# Redesigning a minibinder against a Myxococcaceae ATP-grasp protein

The starting design is a 65-residue helical minibinder, set against an ATP-grasp fold RimK-type domain-containing protein from Myxococcaceae. All structures and binding effects described here are computed rather than measured.

Target sequence: MILVMGPVDELLTAFFLSHLTATGREYLFVDERHLGAEVRLELDWHPGPPGPGRLTGSVCFPTWRVGLESLSGIYSRLGTGGLELSQTPEARAERAHAAALLDLFPGPVANRMTAMMSNGSKPCQYAAILAAGLRVPDTLAGADWTRWEAFARGLDGDPIIKSVSDERSLVKQVSWQETRAAARPGHPLPPHQFQQRIPGANVRVHVVGASEVLACRAETQALDYRHPDATGHTVSLHAVTLPQPVADACRRLSRALGLDLSGIDLIEPPGGSSDPGDWVCLEVNTSPGFMWFEQHAGLPIAGALAAFLHAPLR

Starting design: MIEEFRRLAKKFQKKLEKTKDPRELAKYVKKIYKKSSKEEQYYIGAAIVLVAFKNGLSLKELFKK

This is the structural model for those sequences.
């Protein structure tokens, strides 16, 4: 059965459980608020010299339990709810056990805690993006105003300012003069990531497990397709089939980052290309909110994820 | 998306509280689901999961024929 852990009042968590129910897939749900109250994780790690260690244990409810050997895969939405979590020692300990389970479980996990934490920022991903055969934009992270001035002078056109690791920031194209006017002695700008504006179409790719690649193209007038309301423009999504070499690059990238579910944001070059070296990867989302893309592009992401977590391909 | 999910969850919770009968809730949800667009069906499914779990109801038993 599939283990799902997260807050039941988080829309994507509830949606995925609804999908599993409607499709007759067997699952076990753990609401993260119940960890250290109604639910405990009994985890036993057996060091395995000369081989790798082995995890055994159970998910324990008040009157019954499920052995970890009964689990085929894990989907985690831990920490995505808007609810205040209990801060008792018991609740904190059981949440730490849940994080350990994600990293130690021998089967499929979307996603392992270590993989999400290690790859949570764009600069950490750039080596893997380049190794997968994709391009990265020119970027300068930090609040160093002198380096920012040198970087901005080197760009073709006005730079795009994005907050470092801030998913809610709007992408703006700014003039050099506006940026200099905002900077004052003794009042440094907040940390920002500066990117060259990149021509082409926005493509979102979800990679599920080793092989499933589900892509859509966004059509919008806005600079940031994720926040169309800020510009007054609408966004339409269309499912697309990536050129095989580009799809293979996305698979390599997701594997290199250790993700069994990834959301990859690409720029397709004007006129298209089958060469991954012509495609720019803006970022890889390690905990993608995929419902919007499934709903508006018709991508069967929940189905692909459920299939992978229930019966992974070898 | 979140506002529709929450609105539907409140609506289903009120229905359960009025009837005090999970079978009547299930009939109500099935009726609304059949009349809804595919887009709305995403929110209906999520909303009934939330209400079922909050009230200790089995989703399998709710929709058993």
């Amino acid at each position: 059965m599939i283990l799902v852990m997260g807050p039941v009042d988080e829309l994507l968590t509830a949606f995925f459980l609804s999908h599993l129910t409607a499709t007759g897939r067997e699952y076990l749900f753990v609401d993260e608020r119940h960890l250290g109250a109604e639910v405990r994780l009994e985890l036993d790690w057996h060091p395995g010299p000369p081989g790798p260690g082995r995890l055994t244990g159970s998910v324990c409810f008040p009157t019954w339990r499920v052995g970890l050997e009964s689990l085929s895969g894990i989907y985690s939405r831990l920490g995505t709810g808007g609810l205040e979590l209990s801060q008792t020692p018991e609740a904190r300990a059981e949440r730490a056990h849940a994080a350990a389970l994600l990293d130690l479980f021998p089967g499929p996990v979307a996603n392992r805690m270590t993989a999400m934490m290690s790859n949570g920022s764009k600069p950490c991903q750039y080596a893997a993006i380049l190794a997968a055969g994709l391009r990265v934009p020119d970027t300068l992270a930090g609040a160093d105003w002198t380096r920012w001035e040198a970087f901005a002078r080197g760009l073709d056109g006005d730079p795009i300012i994005k907050s470092v690791s801030d998913e809610r920031s709007l992408v703006k194209q700014v003039s050099w003069q506006e940026t200099r006017a905002a900077a004052r002695p003794g009042h440094p700008l907040p940390p920002h990531q500066f990117q060259q504006r990149i021509p082409g179409a926005n493509v979102r790719v979800h990679v599920v497990g080793a092989s499933e690649v589900l892509a859509c193209r966004a059509e919008t007038q806005a600079l940031d397709y994720r926040h169309p309301d800020a510009t007054g423009h609408t966004v339409s999504l269309h499912a697309v089939t990536l050129p095989q070499p580009v799809a293979d690059a996305c698979r390599r990238l997701s594997r290199a980052l250790g993700l069994d579910l990834s959301g990859i944001d690409l720029i397709e070059p004007p006129g298209g290309s089958s060469d991954p070296g012509d495609w720019v990867c803006l970022e890889v989302n390690t905990s993608p909110g995929f419902m919007w893309f499934e709903q508006h592009a018709g991508l069967p992401i929940a189905g692909a994820l459920a299939a992978f977590l229930h019966a992974p391909l070898r | 998306m979140i506002e529709e999910f929450r609105r539907l969850a409140k609506k289903f919770q009120k229905k359960l509280e009025k009837t005090k009968d999970p079978r009547e809730l299930a009939k109500y949800v099935k009726k609304i689901y059949k009349k809804s667009s595919k887009e709305e069906q995403y929110y209906i499914g999520a909303a009934i999961v939330l209400v079922a779990f909050k009230n200790g109801l089995s989703l399998k038993e709710l929709f058993k024929k």

The binder's third helix supplies most of the interface. Its Glu39, Tyr42 and Tyr43 lie near the target's Gln295, while its Ala46, Val49, Leu50 and Phe53 cover a largely nonpolar surface that includes the target's Val8, Ala14, Phe15, Leu17 and Phe29. Binder Met1 and Phe5 meet target Leu11, and binder Leu59 rests on target Thr21.

Each candidate carries replacements in the working design, the best binder so far, and is compared with it.

## 1. Ala46→Leu/Leu50→Lys/Leu59→Asn

In the binder, Ala46 sits against target Ala14 and Phe15, Leu50 against target Val8 and Asp9, and Leu59 against target Thr21.

The likely reading is a large loss in predicted affinity, so the starting design stays. No reliable bound arrangement emerges. Crowding at position 46 or the loss of two nonpolar side chains could be responsible, but this candidate cannot separate them.

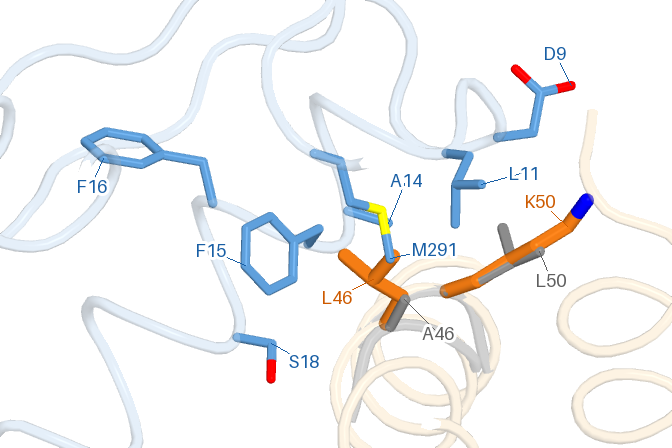
Ala46→Leu and Leu50→Lys laid onto the earlier pose near target Asp9, Ala14 and Phe15, with old side chains gray, new ones orange and target residues blue. In every panel, a dashed line is a polar contact in that particular model; a bond that most other predictions lack is treated as absent in the text.

## 2. Lys54→Arg/Ser58→Asp/Phe63→Met

These binder residues lie in the third helix, the following loop and the fourth helix, respectively. None has a steady target contact.

Modelled against the target, the candidate gains affinity and becomes the working design. Arg54 forms a salt bridge with target Asp9, Met63 settles against target Ser18, Thr21 and Ala22, and Asp58 stays clear. Arginine's broad charged group suits a carboxylate, and flexible methionine can follow a helix surface. Either may contribute, though the gain belongs to the three replacements together.

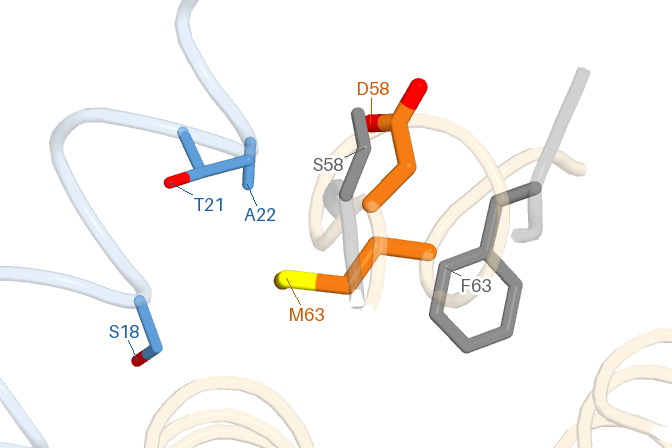
Phe63→Met and Ser58→Asp with target Ser18, Thr21 and Ala22, the old binder laid onto the new pose.

## 3. Ala46→Ile

Binder Ala46 points its methyl group from the third helix toward the target helix bearing Ala14 and Phe15.

Predicted binding falls far below that of the working design, which is kept. The candidate has no dependable docked position, and here one replacement suffices. The helices probably approach too closely to admit a branched side chain.

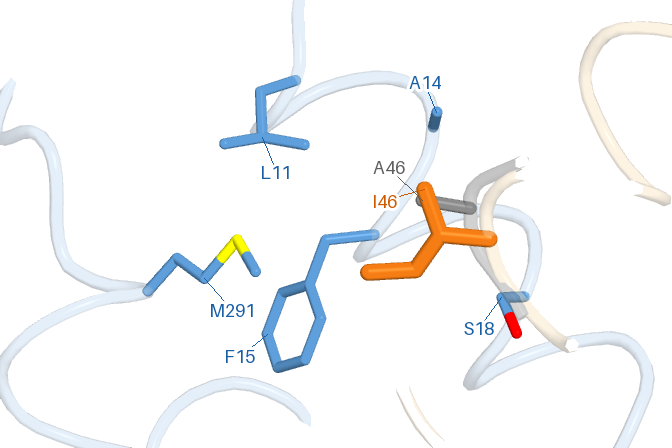
Ala46→Ile among target Leu11, Ala14, Phe15, Ser18 and Met291.

## 4. Tyr42→Glu

The ring of binder Tyr42, in the third helix, lies against target Phe15, Met291 and Gln295.

This reads as a gain in predicted affinity, and Glu42 is carried forward. It still touches Phe15 and now hydrogen-bonds to Gln295, although the Met291 contact and a backbone hydrogen bond from binder Glu39 to Gln295 disappear. A carboxylate readily accepts a hydrogen bond from glutamine's amide, which may suit this spot better than aromatic bulk.

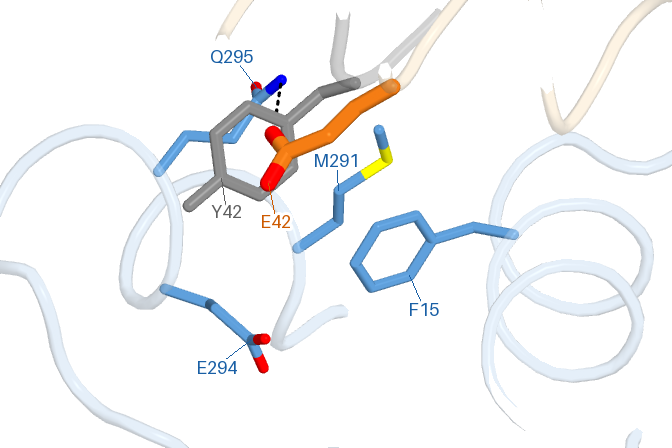
Tyr42→Glu beside target Phe15, Met291, Glu294 and Gln295.

## 5. Lys11→Glu

Binder Lys11, in the first helix, makes no lasting contact with the target.

The computed affinity is essentially unchanged, and Lys11 is retained. Glutamate does not reach the target either, which probably explains why reversing the charge matters so little.

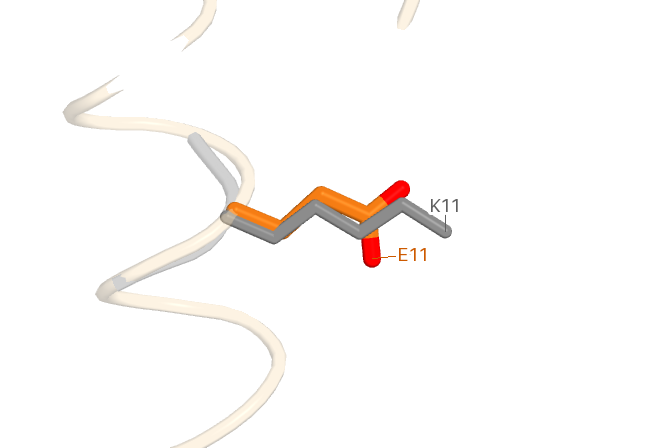
Lys11→Glu on the binder, with no target residue close enough to draw.

## 6. Glu42→Asp/Gly45→His/Leu50→Lys

Along the binder's third helix, Glu42 engages target Phe15 and Gln295, Gly45 grazes target Ser18, and Leu50 covers target Val8 and Asp9.

Expected binding is level with the working design, so nothing is adopted. Asp42 preserves both of glutamate's interactions, and His45 only brushes Ser18. Lys50 leaves Val8 but forms a salt bridge with Asp9, while binder Phe5 picks up target Glu10. The shorter acid appears adequate at position 42, though opposing effects could be cancelling.

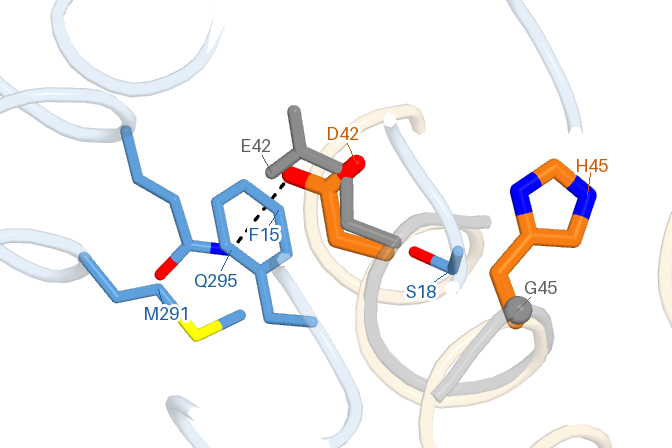
Glu42→Asp and Gly45→His near target Phe15, Ser18, Met291 and Gln295.

## 7. Leu50→Lys

Binder Leu50 spans nonpolar Val8 and acidic Asp9 on a target loop.

The prediction suggests no real difference in affinity, and leucine stays. Lys50 again trades Val8 for a salt bridge with Asp9, and binder Arg54 now touches target Arg33. The charge pair plausibly offsets the lost nonpolar contact. Lysine alone is therefore unlikely to explain the first candidate's result.

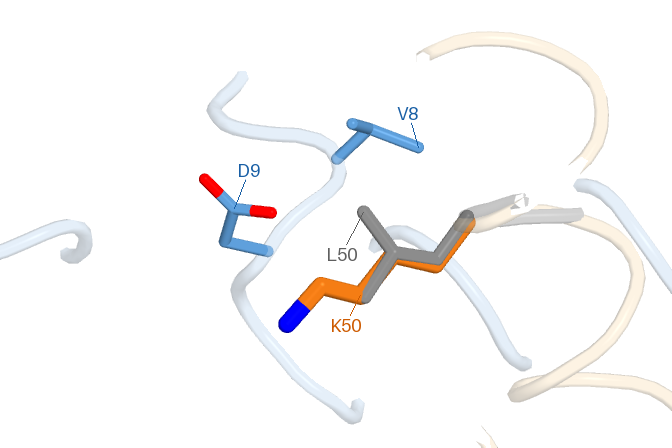
Leu50→Lys beside target Val8 and Asp9.

## 8. Ile2→Gln/Lys27→Arg/Leu59→Pro

Binder Ile2 skims target Leu11, Lys27 in the second helix has no steady target partner, and Leu59 in the fourth meets target Thr21.

Against the target, computed affinity holds about even, and the working design stands. Gln2 lightly touches target Asp9 and Leu11, and Arg27 remains uninvolved. Pro59 just reaches target Thr21 and Tyr27, and binder Phe53 gains contact with Tyr27. Leucine seems dispensable in this combination, perhaps because proline is tolerated at the start of a helix.

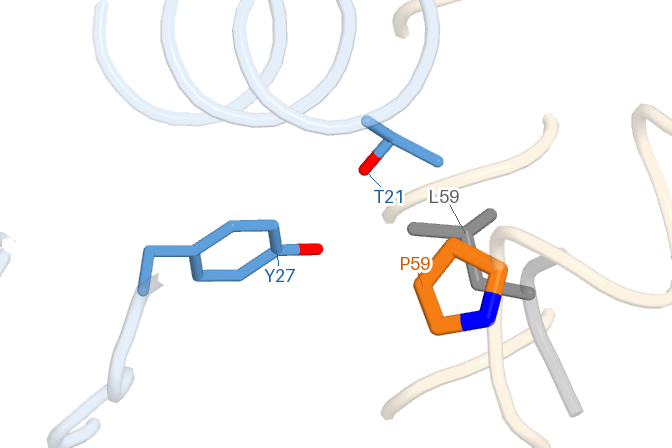
Leu59→Pro near target Thr21 and Tyr27.

## 9. Ile2→Gln

Binder Ile2 begins the first helix, in glancing contact with target Leu11.

Predicted binding is flat, so isoleucine is kept. Gln2 hydrogen-bonds to the backbone of target Asp9 and Leu11. At the interface's edge, such bonds may merely substitute for bonds to water.

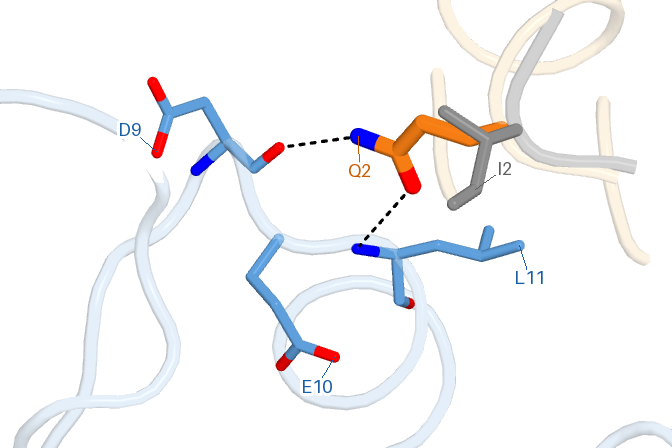
Ile2→Gln beside target Asp9, Glu10 and Leu11.

## 10. Phe53→Met

Binder Phe53, late in the third helix, nestles against target Val8 and Phe29.

The likely result is a loss in predicted affinity, and phenylalanine stays. Met53 touches the same residues, so the contacts alone do not explain the loss. A rigid, flat ring may fit against Phe29 better than a flexible chain.

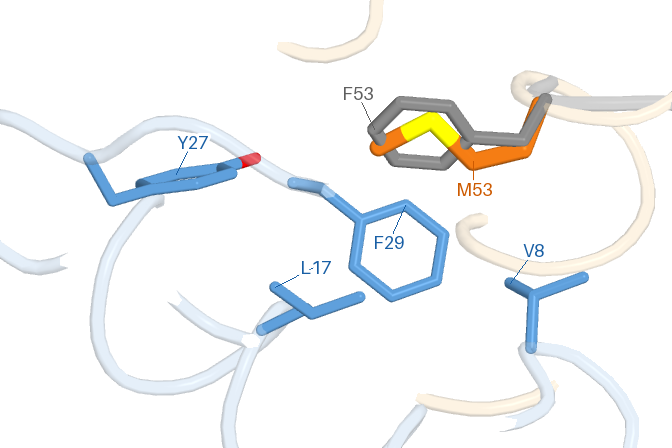
Phe53→Met among target Val8, Leu17, Tyr27 and Phe29.

## 11. Glu42→Tyr/Ala46→Met/Met63→Phe

In the working design, Glu42 hydrogen-bonds to target Gln295, Ala46 touches target Ala14, and Met63 lies along target Ser18, Thr21 and Ala22.

The modelled candidate loses affinity and is set aside. Tyr42 lacks the hydrogen bond, and Phe63 loses steady contact. Met46 reaches target Leu11, Ala14, Phe15 and Met291, but binder Tyr43 leaves Leu11 and binder Val49 leaves Ala14. Unbranched methionine apparently fits by shifting its neighbours. Its own effect is uncertain, since the other replacements reverse parts of earlier gains.

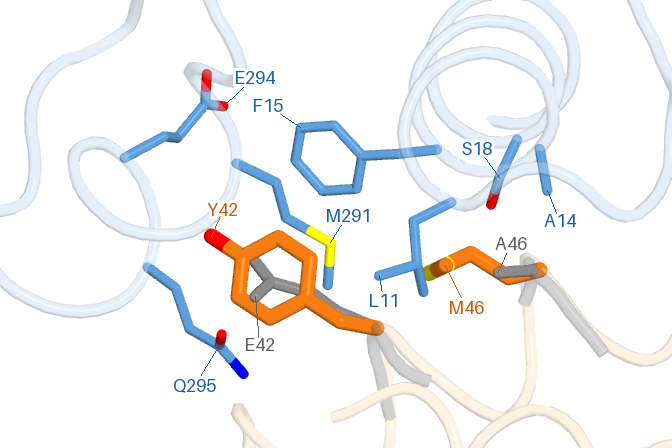
Ala46→Met and Glu42→Tyr near target Leu11, Ala14, Phe15, Met291 and Gln295.

## 12. Glu42→Pro/Gly45→Ser/Lys60→Met

Binder Glu42 meets target Phe15 and Gln295, while Gly45 and Lys60 make only faint contact with target Ser18 and Thr21, respectively.

Expected binding drops below the working design, which remains in place. Met60 rests on Thr21, Ser45 still grazes Ser18, and binder Glu39 regains its backbone hydrogen bond to Gln295. Pro42 keeps only Phe15. Losing the carboxylate is a plausible cause, and proline may also strain the helix, but neither effect is isolated.

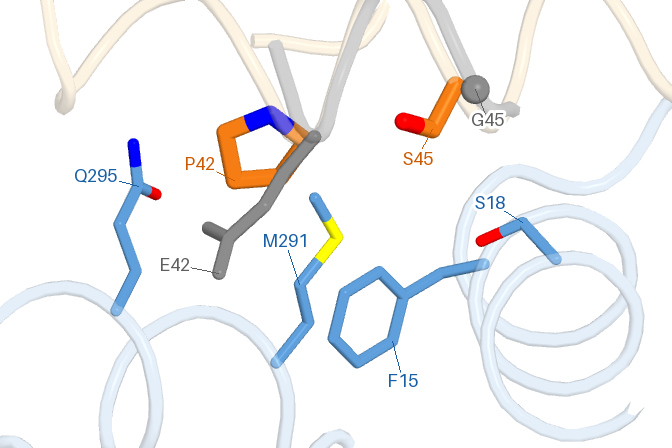
Glu42→Pro and Gly45→Ser near target Phe15, Ser18, Met291 and Gln295.

## 13. Phe5→Tyr/Gly45→Ala/Phe53→Trp

Binder Phe5 covers target Asp9, Leu11 and Ala14, Gly45 skims target Ser18, and Phe53 meets target Val8 and Phe29.

The prediction points to weaker binding, and none of these is adopted. Tyr5 adds a hydrogen bond to the backbone of Val8, and Ala45 changes little. Trp53 extends to target His34 and hydrogen-bonds to target Asp31, but binder Arg54 loses its salt bridge with Asp9. The larger rings may disturb that pairing at a cost the added contacts do not repay.

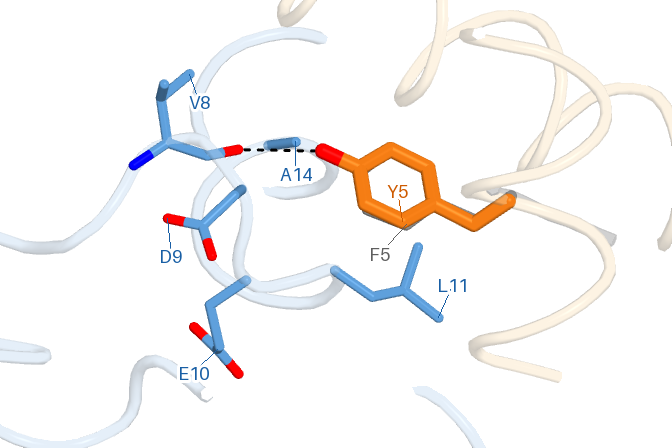
Phe5→Tyr beside target Val8, Asp9, Glu10, Leu11 and Ala14.

## 14. Tyr43→Ala/Ala46→Leu/Leu50→Phe

Binder Tyr43 lies against target Leu11 and Met291 and hydrogen-bonds to target Gln295. Ala46 faces target Ala14, and Leu50 covers target Val8 and Asp9.

Computed affinity falls steeply, and the working design is kept. No trustworthy complex is predicted. This fits the other results with a branched residue at position 46, although removing Tyr43's ring or enlarging position 50 could also contribute.

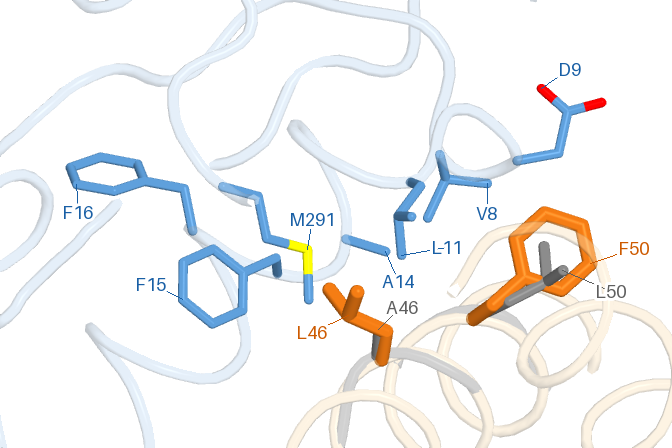
Ala46→Leu and Leu50→Phe laid onto the earlier pose near target Val8, Asp9, Ala14 and Phe15.

## The resulting design

The best design is candidate 4, carrying Tyr42→Glu/Lys54→Arg/Ser58→Asp/Phe63→Met. It is predicted to bind far better than the starting design, with a confidently modelled interface.

Final sequence: MIEEFRRLAKKFQKKLEKTKDPRELAKYVKKIYKKSSKEEQEYIGAAIVLVAFRNGLDLKELMKK

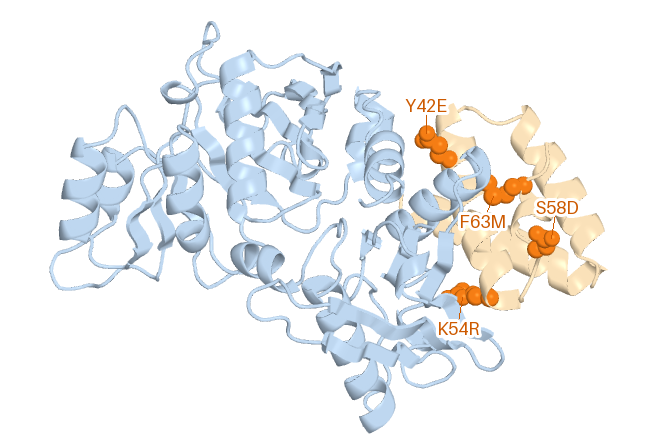
The whole final complex, with the target pale blue, the binder pale orange and side chains that differ from the start as orange spheres.

## What this target wants from a binder

The predictions favor a close-fitting helix with small Ala46 opposite target Ala14 and Phe53 against target Val8 and Phe29. Binder Met1, Phe5, Tyr43 and Val49 complete the nonpolar contact around target Leu11 and Ala14, though none was replaced alone.

They also favor an acid at binder position 42, hydrogen-bonded to target Gln295. Arg54 opposite target Asp9 and Met63 along target Ser18, Thr21 and Ala22 are supported jointly, alongside Asp58. Binder position 50 accepts leucine or lysine, and the changes tried alone at positions 2 and 11 make little difference.

Above all, the predictions argue against branched bulk at binder position 46. They also disfavor methionine at 53 and, less certainly, tryptophan at 53 or proline at 42. Extra contacts offer no assurance of better predicted binding, especially when existing ones are lost.